The target is a DUF4240 domain-containing protein from Bacteroidota.

Target sequence: MKNIIYKILWSTIEDFVGLWEILWELNSLLPEKSHKENLESVRKILKYFLEQNLVTFYMNKWGNDELEGLSSNEAILFLKDEKYWNAPAINEMCIKIGNTEKGEKFYNEELVSDFI

Starting antibody (numbered sequentially per chain; H: marks heavy, L: light, and target residues have no prefix): VH: DVQLQESGPSLVKPSQTLSLTCSVTGDSLRPKAQSWIRKFPGNRLEYMGYVIRSIGADYNPSLKSRISITRDTSKNQYYLDLNSVTTEDTATYYCANRKISYWGQGTLVTVSA VL: DIVLTQSPATLSVTPGNSVSLSCRASQSIILRLHWYQQKSHESPRLLIKFAKFRYSGIPSRFSGSGSGTDFTLSINSVETEDFGMYFCQQKDIGQYTFGGGTKLEIK

All structures and outcomes here come from computed predictions, not from measurements of binding.

Round 1. How do the replacements H:D27T, H:Y50F and L:Y55G affect the starting design?

Result: Predicted binding is weaker. Neither design has a reliable placement on the target, so contacts cannot explain the difference. The start remains the current lead.

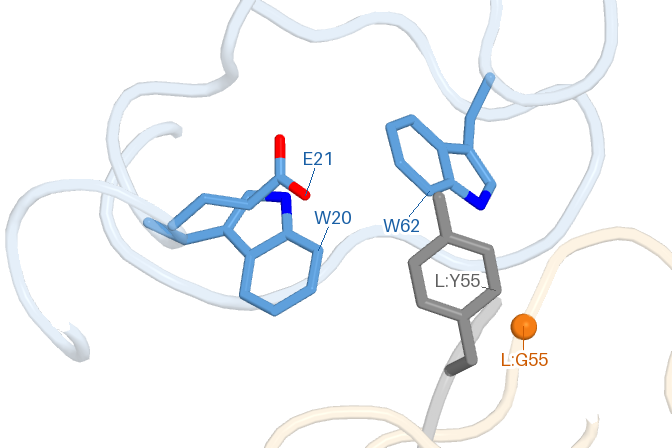
L:Y55G is shown with target W20, E21 and W62, the old side chain in gray, the new in orange and target residues in blue. Here and below, any dashes link polar atoms that lie close in one sampled model; the discussion ignores those that don't recur across predictions.

Round 2. What happens with H:R30F, H:K99R and L:R32Y?

Result: Predicted binding is much stronger, and this becomes the current lead. A defined pose emerges. H:R99, in CDR-H3, lies against W10 and forms a salt bridge with E14. L:Y32, in CDR-L1, rests on E25 and hydrogen-bonds to it, while H:F30 has no consistent partner. Arginine's flat, charged tip plausibly suits neighboring aromatic and acidic residues, but no replacement is tested alone.

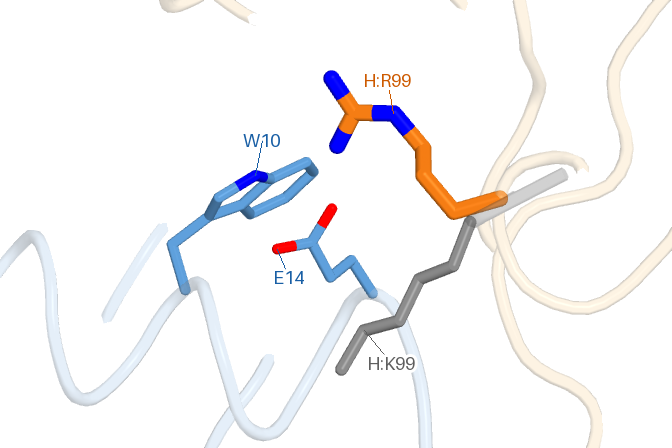
H:K99R is shown with W10 and E14, the old binder laid onto the new pose.

Round 3. How does the current lead fare with L:Y32W and L:F50L?

Result: It ranks far lower, and its placement becomes uncertain. Tryptophan lacks the hydroxyl that L:Y32 can offer E25. Leucine removes the ring of L:F50, a CDR-L2 residue that lay against E21 and made a backbone hydrogen bond to W24. Either change could be responsible.

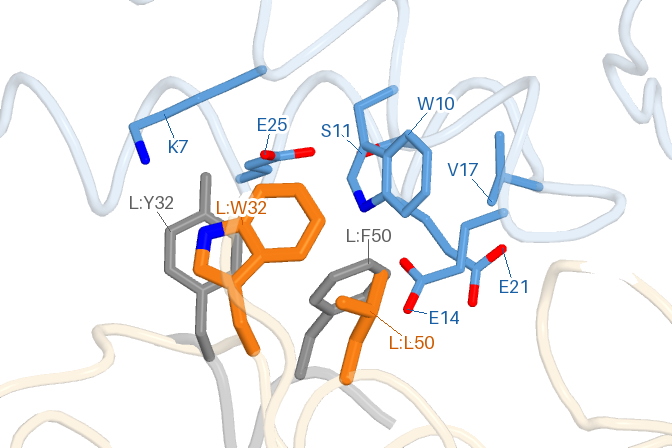
L:Y32W and L:F50L appear with W10, E14, E21 and E25.

Round 4. What follows from H:Y50F, H:S101V and L:Y96V?

Result: Predicted binding is sharply reduced, with no dependable pose. H:Y50 contacted W10, H:S101 hydrogen-bonded to D15, and L:Y96 to E14. Each replacement removes a hydroxyl, and the two valines probably leave those acids short of donors.

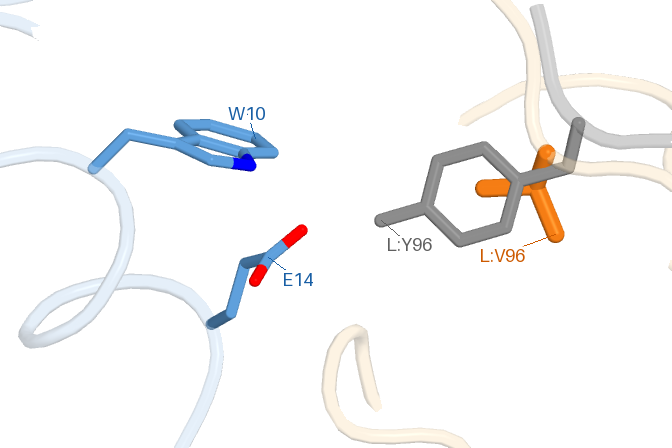
L:Y96V is drawn with W10 and E14.

Round 5. Where do H:I55T, L:K52L and L:F53R place the design?

Result: It scores far below the current lead and cannot be positioned reliably. H:I55 touched E104 and N108, L:K52 lay along W24, and L:F53 nestled among W20, E21, W24 and A87. That largely aromatic patch may favor a ring over arginine, though the other replacements cloud the inference.

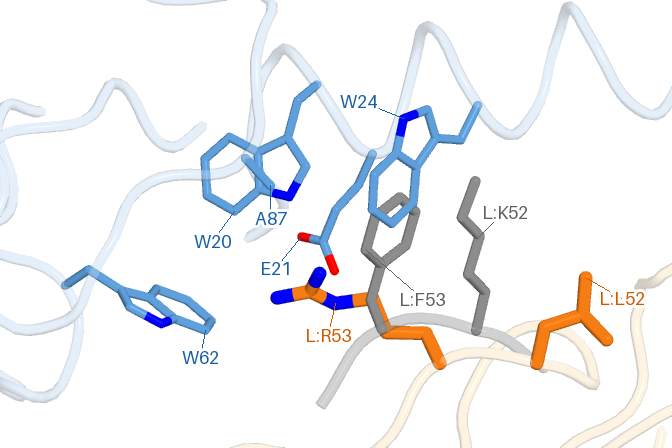
L:F53R and L:K52L appear with W20, E21, W24 and A87.

Round 6. What is the effect of H:L29Q and H:S54R?

Result: Predicted binding is much weaker, and the pose is unresolved. H:L29 made a nonpolar contact with target L67, which glutamine may suit less well. H:S54, in CDR-H2, hydrogen-bonded to E101 and E104. Arginine complements their charge but may be too bulky there.

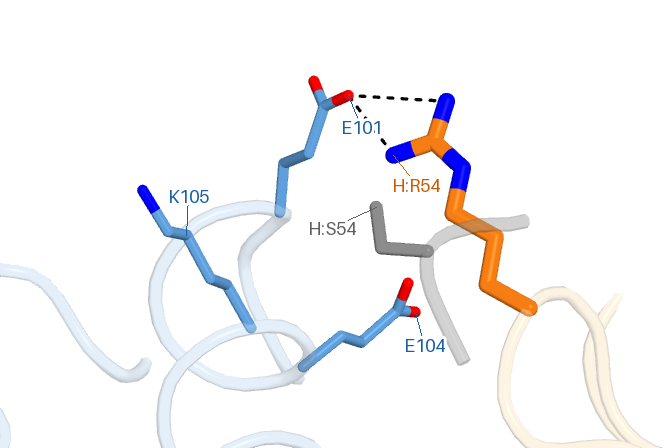
H:S54R is shown with E101, E104 and K105.

Round 7. How do H:F30L, L:F50N and L:S56A compare?

Result: The variant ranks far lower, without a trustworthy pose. H:F30 had no regular contact, L:S56 touched W62, and L:F50 leaned on E21. As in round 3, a large drop accompanies loss of the L:F50 ring, which suggests a role for it without isolating one.

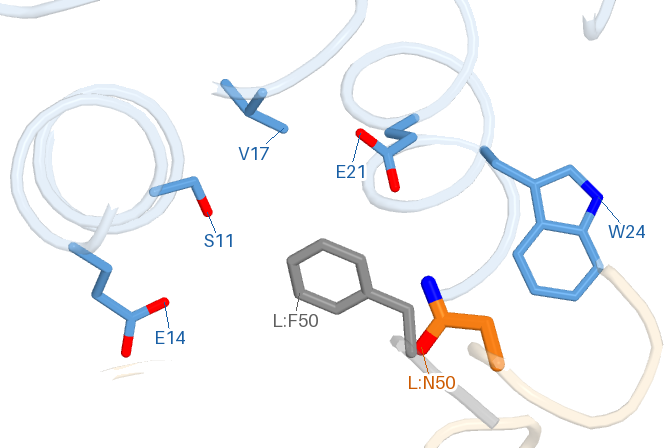
L:F50N appears with V17, E21 and W24.

Round 8. What do H:A33I and H:G56K do?

Result: Predicted binding is improved, making this the current lead. Neither original residue held a contact. H:I33, in CDR-H1, now sits against W10 and E14, while H:K56 only grazes N108. Elsewhere, H:K32 meets N99, H:R99 adds a backbone hydrogen bond with E14, and L:D92 forms a salt bridge with K7. Isoleucine plausibly fills space that alanine left empty, although the pair is tested only together.

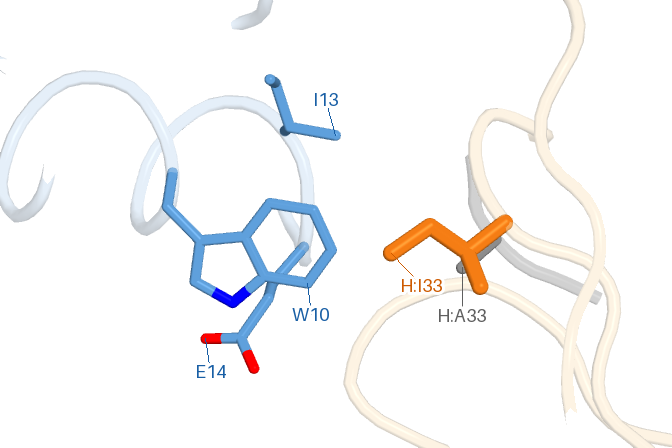
H:A33I is drawn with W10, I13 and E14.

Round 9. How does the design respond to L:I30Y, L:F53Q and L:Y96R?

Result: Predicted binding is greatly reduced. L:Y30 keeps isoleucine's contact with S28 but not with target L29. L:Q53 leaves the W20/W24 patch for W62. L:R96 trades a hydrogen bond to E14 for a salt bridge, and L:K91 gains one too, while H:R53 loses E104 and L:K49 its packing on E21. Extra charge pairing apparently does not offset the lost fit.

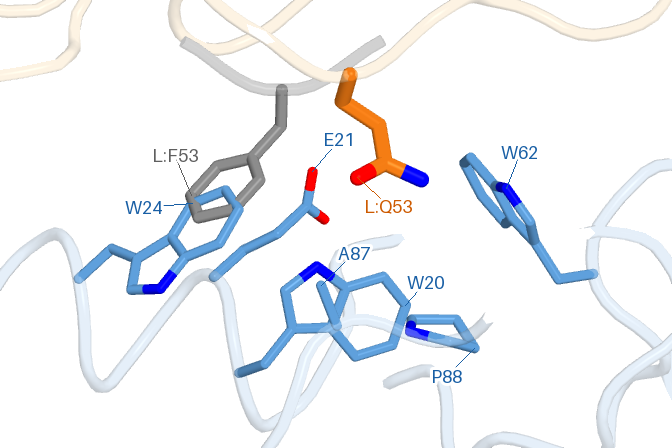
L:F53Q appears with W20, W24, W62 and A87.

Round 10. What about H:I52T with L:F53Q and L:Y96R?

Result: This scores far below the current lead, with no clear placement. H:I52 only brushed N108, so suspicion falls more on the replacements shared with round 9, which remove the rings facing W20/W24 and E14.

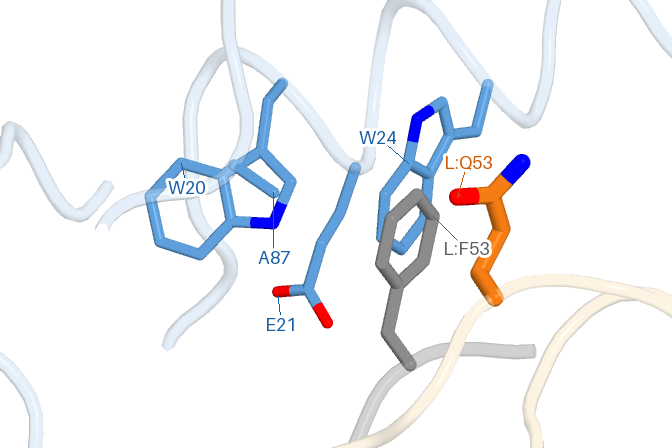
L:F53Q is shown with W20, E21, W24 and A87.

Round 11. What comes of H:L29Y, H:R98G and L:L31Q?

Result: The design ranks lower. Its pose shifts, and H:Y29 loses leucine's contact with Y58. Glycine gives up the H:R98 salt bridge to D15 and its contact with F16. L:Q31 hydrogen-bonds to S28 but no longer covers W24 and E25. H:K32 picks up D15, yet H:R99 loses its salt bridge to E14, so the hold on this acidic pair seems poorer.

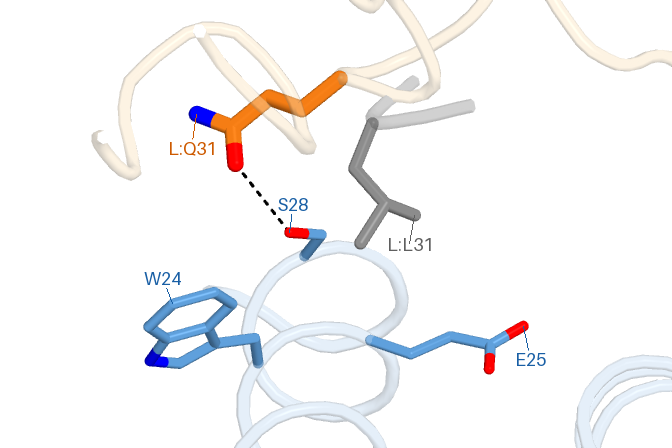
L:L31Q appears with W24, E25 and S28.

Round 12. What changes with L:K91S and L:G94T?

Result: Predicted binding is essentially unchanged, and the current lead stays. In CDR-L3, L:S91 gives up lysine's contact with W10 and just skims E14. L:T94 reaches W10, where glycine had no stable contact. One contact may substitute for the other.

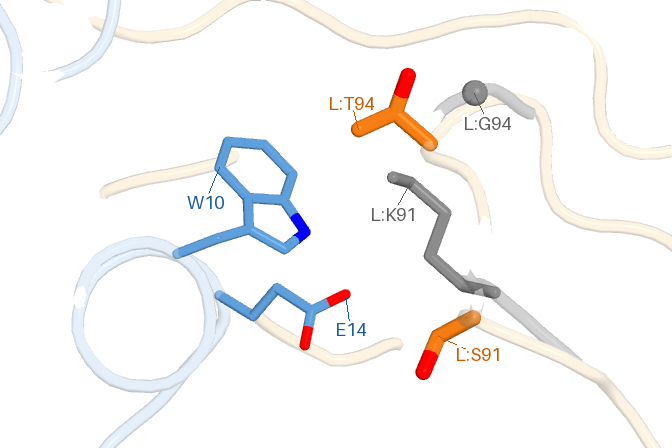
L:K91S and L:G94T are drawn with W10 and E14.

Round 13. How does H:R98G fare alongside L:F53Q?

Result: Predicted binding is weaker. Glycine again forfeits the D15 salt bridge and F16 contact, though H:R99 adds a backbone hydrogen bond to D15. L:Q53 retains only W24 from its patch, and L:K49 loses contacts with F16 and E21. The drop is milder than in rounds 9 and 10, hinting that L:F53Q alone does not explain those.

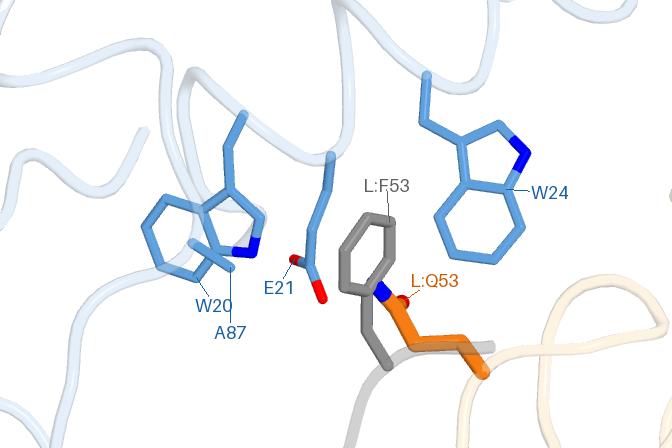
L:F53Q appears with W20, E21, W24 and A87.

Round 14. What do H:I52V, H:R53M and L:Y32L bring?

Result: The variant ranks far lower. In a shifted pose, H:V52 grazes I13 instead of N108, and H:M53 scarcely reaches E104, which arginine contacted. L:L32 cannot hydrogen-bond to E25 and meets target L29 instead. H:R98 gains a salt bridge to E14, but its packing on D15 and the H:S101 hydrogen bond disappear. Removing polar partners for E25 and E104 may unsettle the interface.

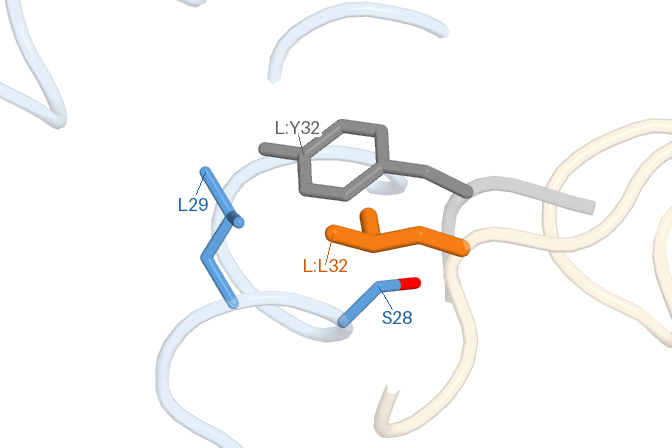
L:Y32L is shown with S28 and L29, the old binder laid onto the new pose.

Round 15. What is the outcome of L:I30M, L:K49S and L:S56F?

Result: Predicted binding is much weaker, and no firm pose remains. L:I30 rested on S28 and target L29. Framework residue L:K49 formed a salt bridge with E21 and a hydrogen bond to the F16 backbone, probably beyond serine's reach. Phenylalanine lacks the hydroxyl that L:S56 offered the G63 backbone. Their separate effects are unknown.

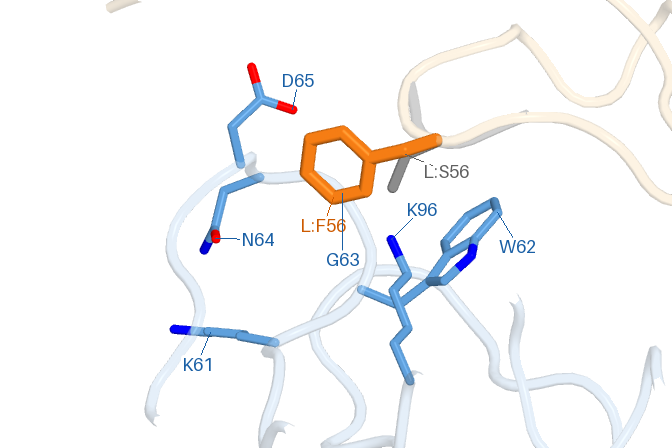
L:S56F appears with W62, G63 and N64, the variant laid onto the earlier design's pose.

The best design is that of round 8, carrying H:R30F, H:A33I, H:G56K, H:K99R and L:R32Y. It scores far above the start, with a moderately confident predicted interface.

Final sequence: VH: DVQLQESGPSLVKPSQTLSLTCSVTGDSLFPKIQSWIRKFPGNRLEYMGYVIRSIKADYNPSLKSRISITRDTSKNQYYLDLNSVTTEDTATYYCANRRISYWGQGTLVTVSA VL: DIVLTQSPATLSVTPGNSVSLSCRASQSIILYLHWYQQKSHESPRLLIKFAKFRYSGIPSRFSGSGSGTDFTLSINSVETEDFGMYFCQQKDIGQYTFGGGTKLEIK

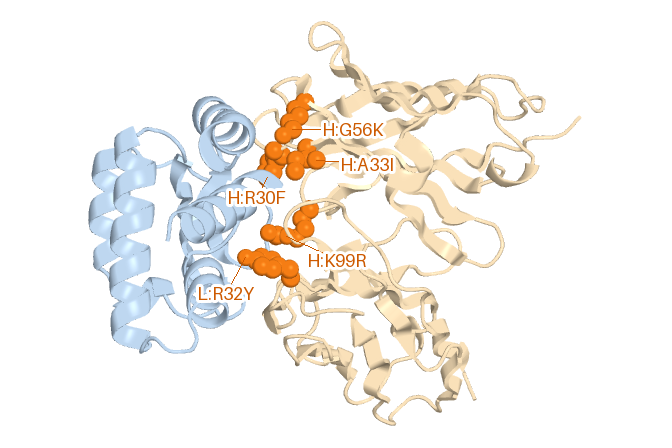
The final complex shows the target in pale blue, the binder in pale orange and side chains that differ from the start as orange spheres.

The predictions favor a binder that answers this target's acids with positive charges and hydroxyls: H:R98 and H:S101 at D15, H:R99 and L:Y96 at E14, L:K49 at E21, and L:Y32 at E25. They also favor nonpolar cover, with H:I33 and H:Y50 on W10, the L:F50 ring on V17 and E21, L:F53 in the W20/W24 patch, and L:I30 and L:L31 around S28. L:K91 and L:G94 appear more tolerant when changed together.

Because replacements always come in groups, these position-level preferences are inferences. The predictions argue against removing donors beside the acids, making the CDR-L2 rings smaller or polar, and adding arginine merely because an acid is nearby.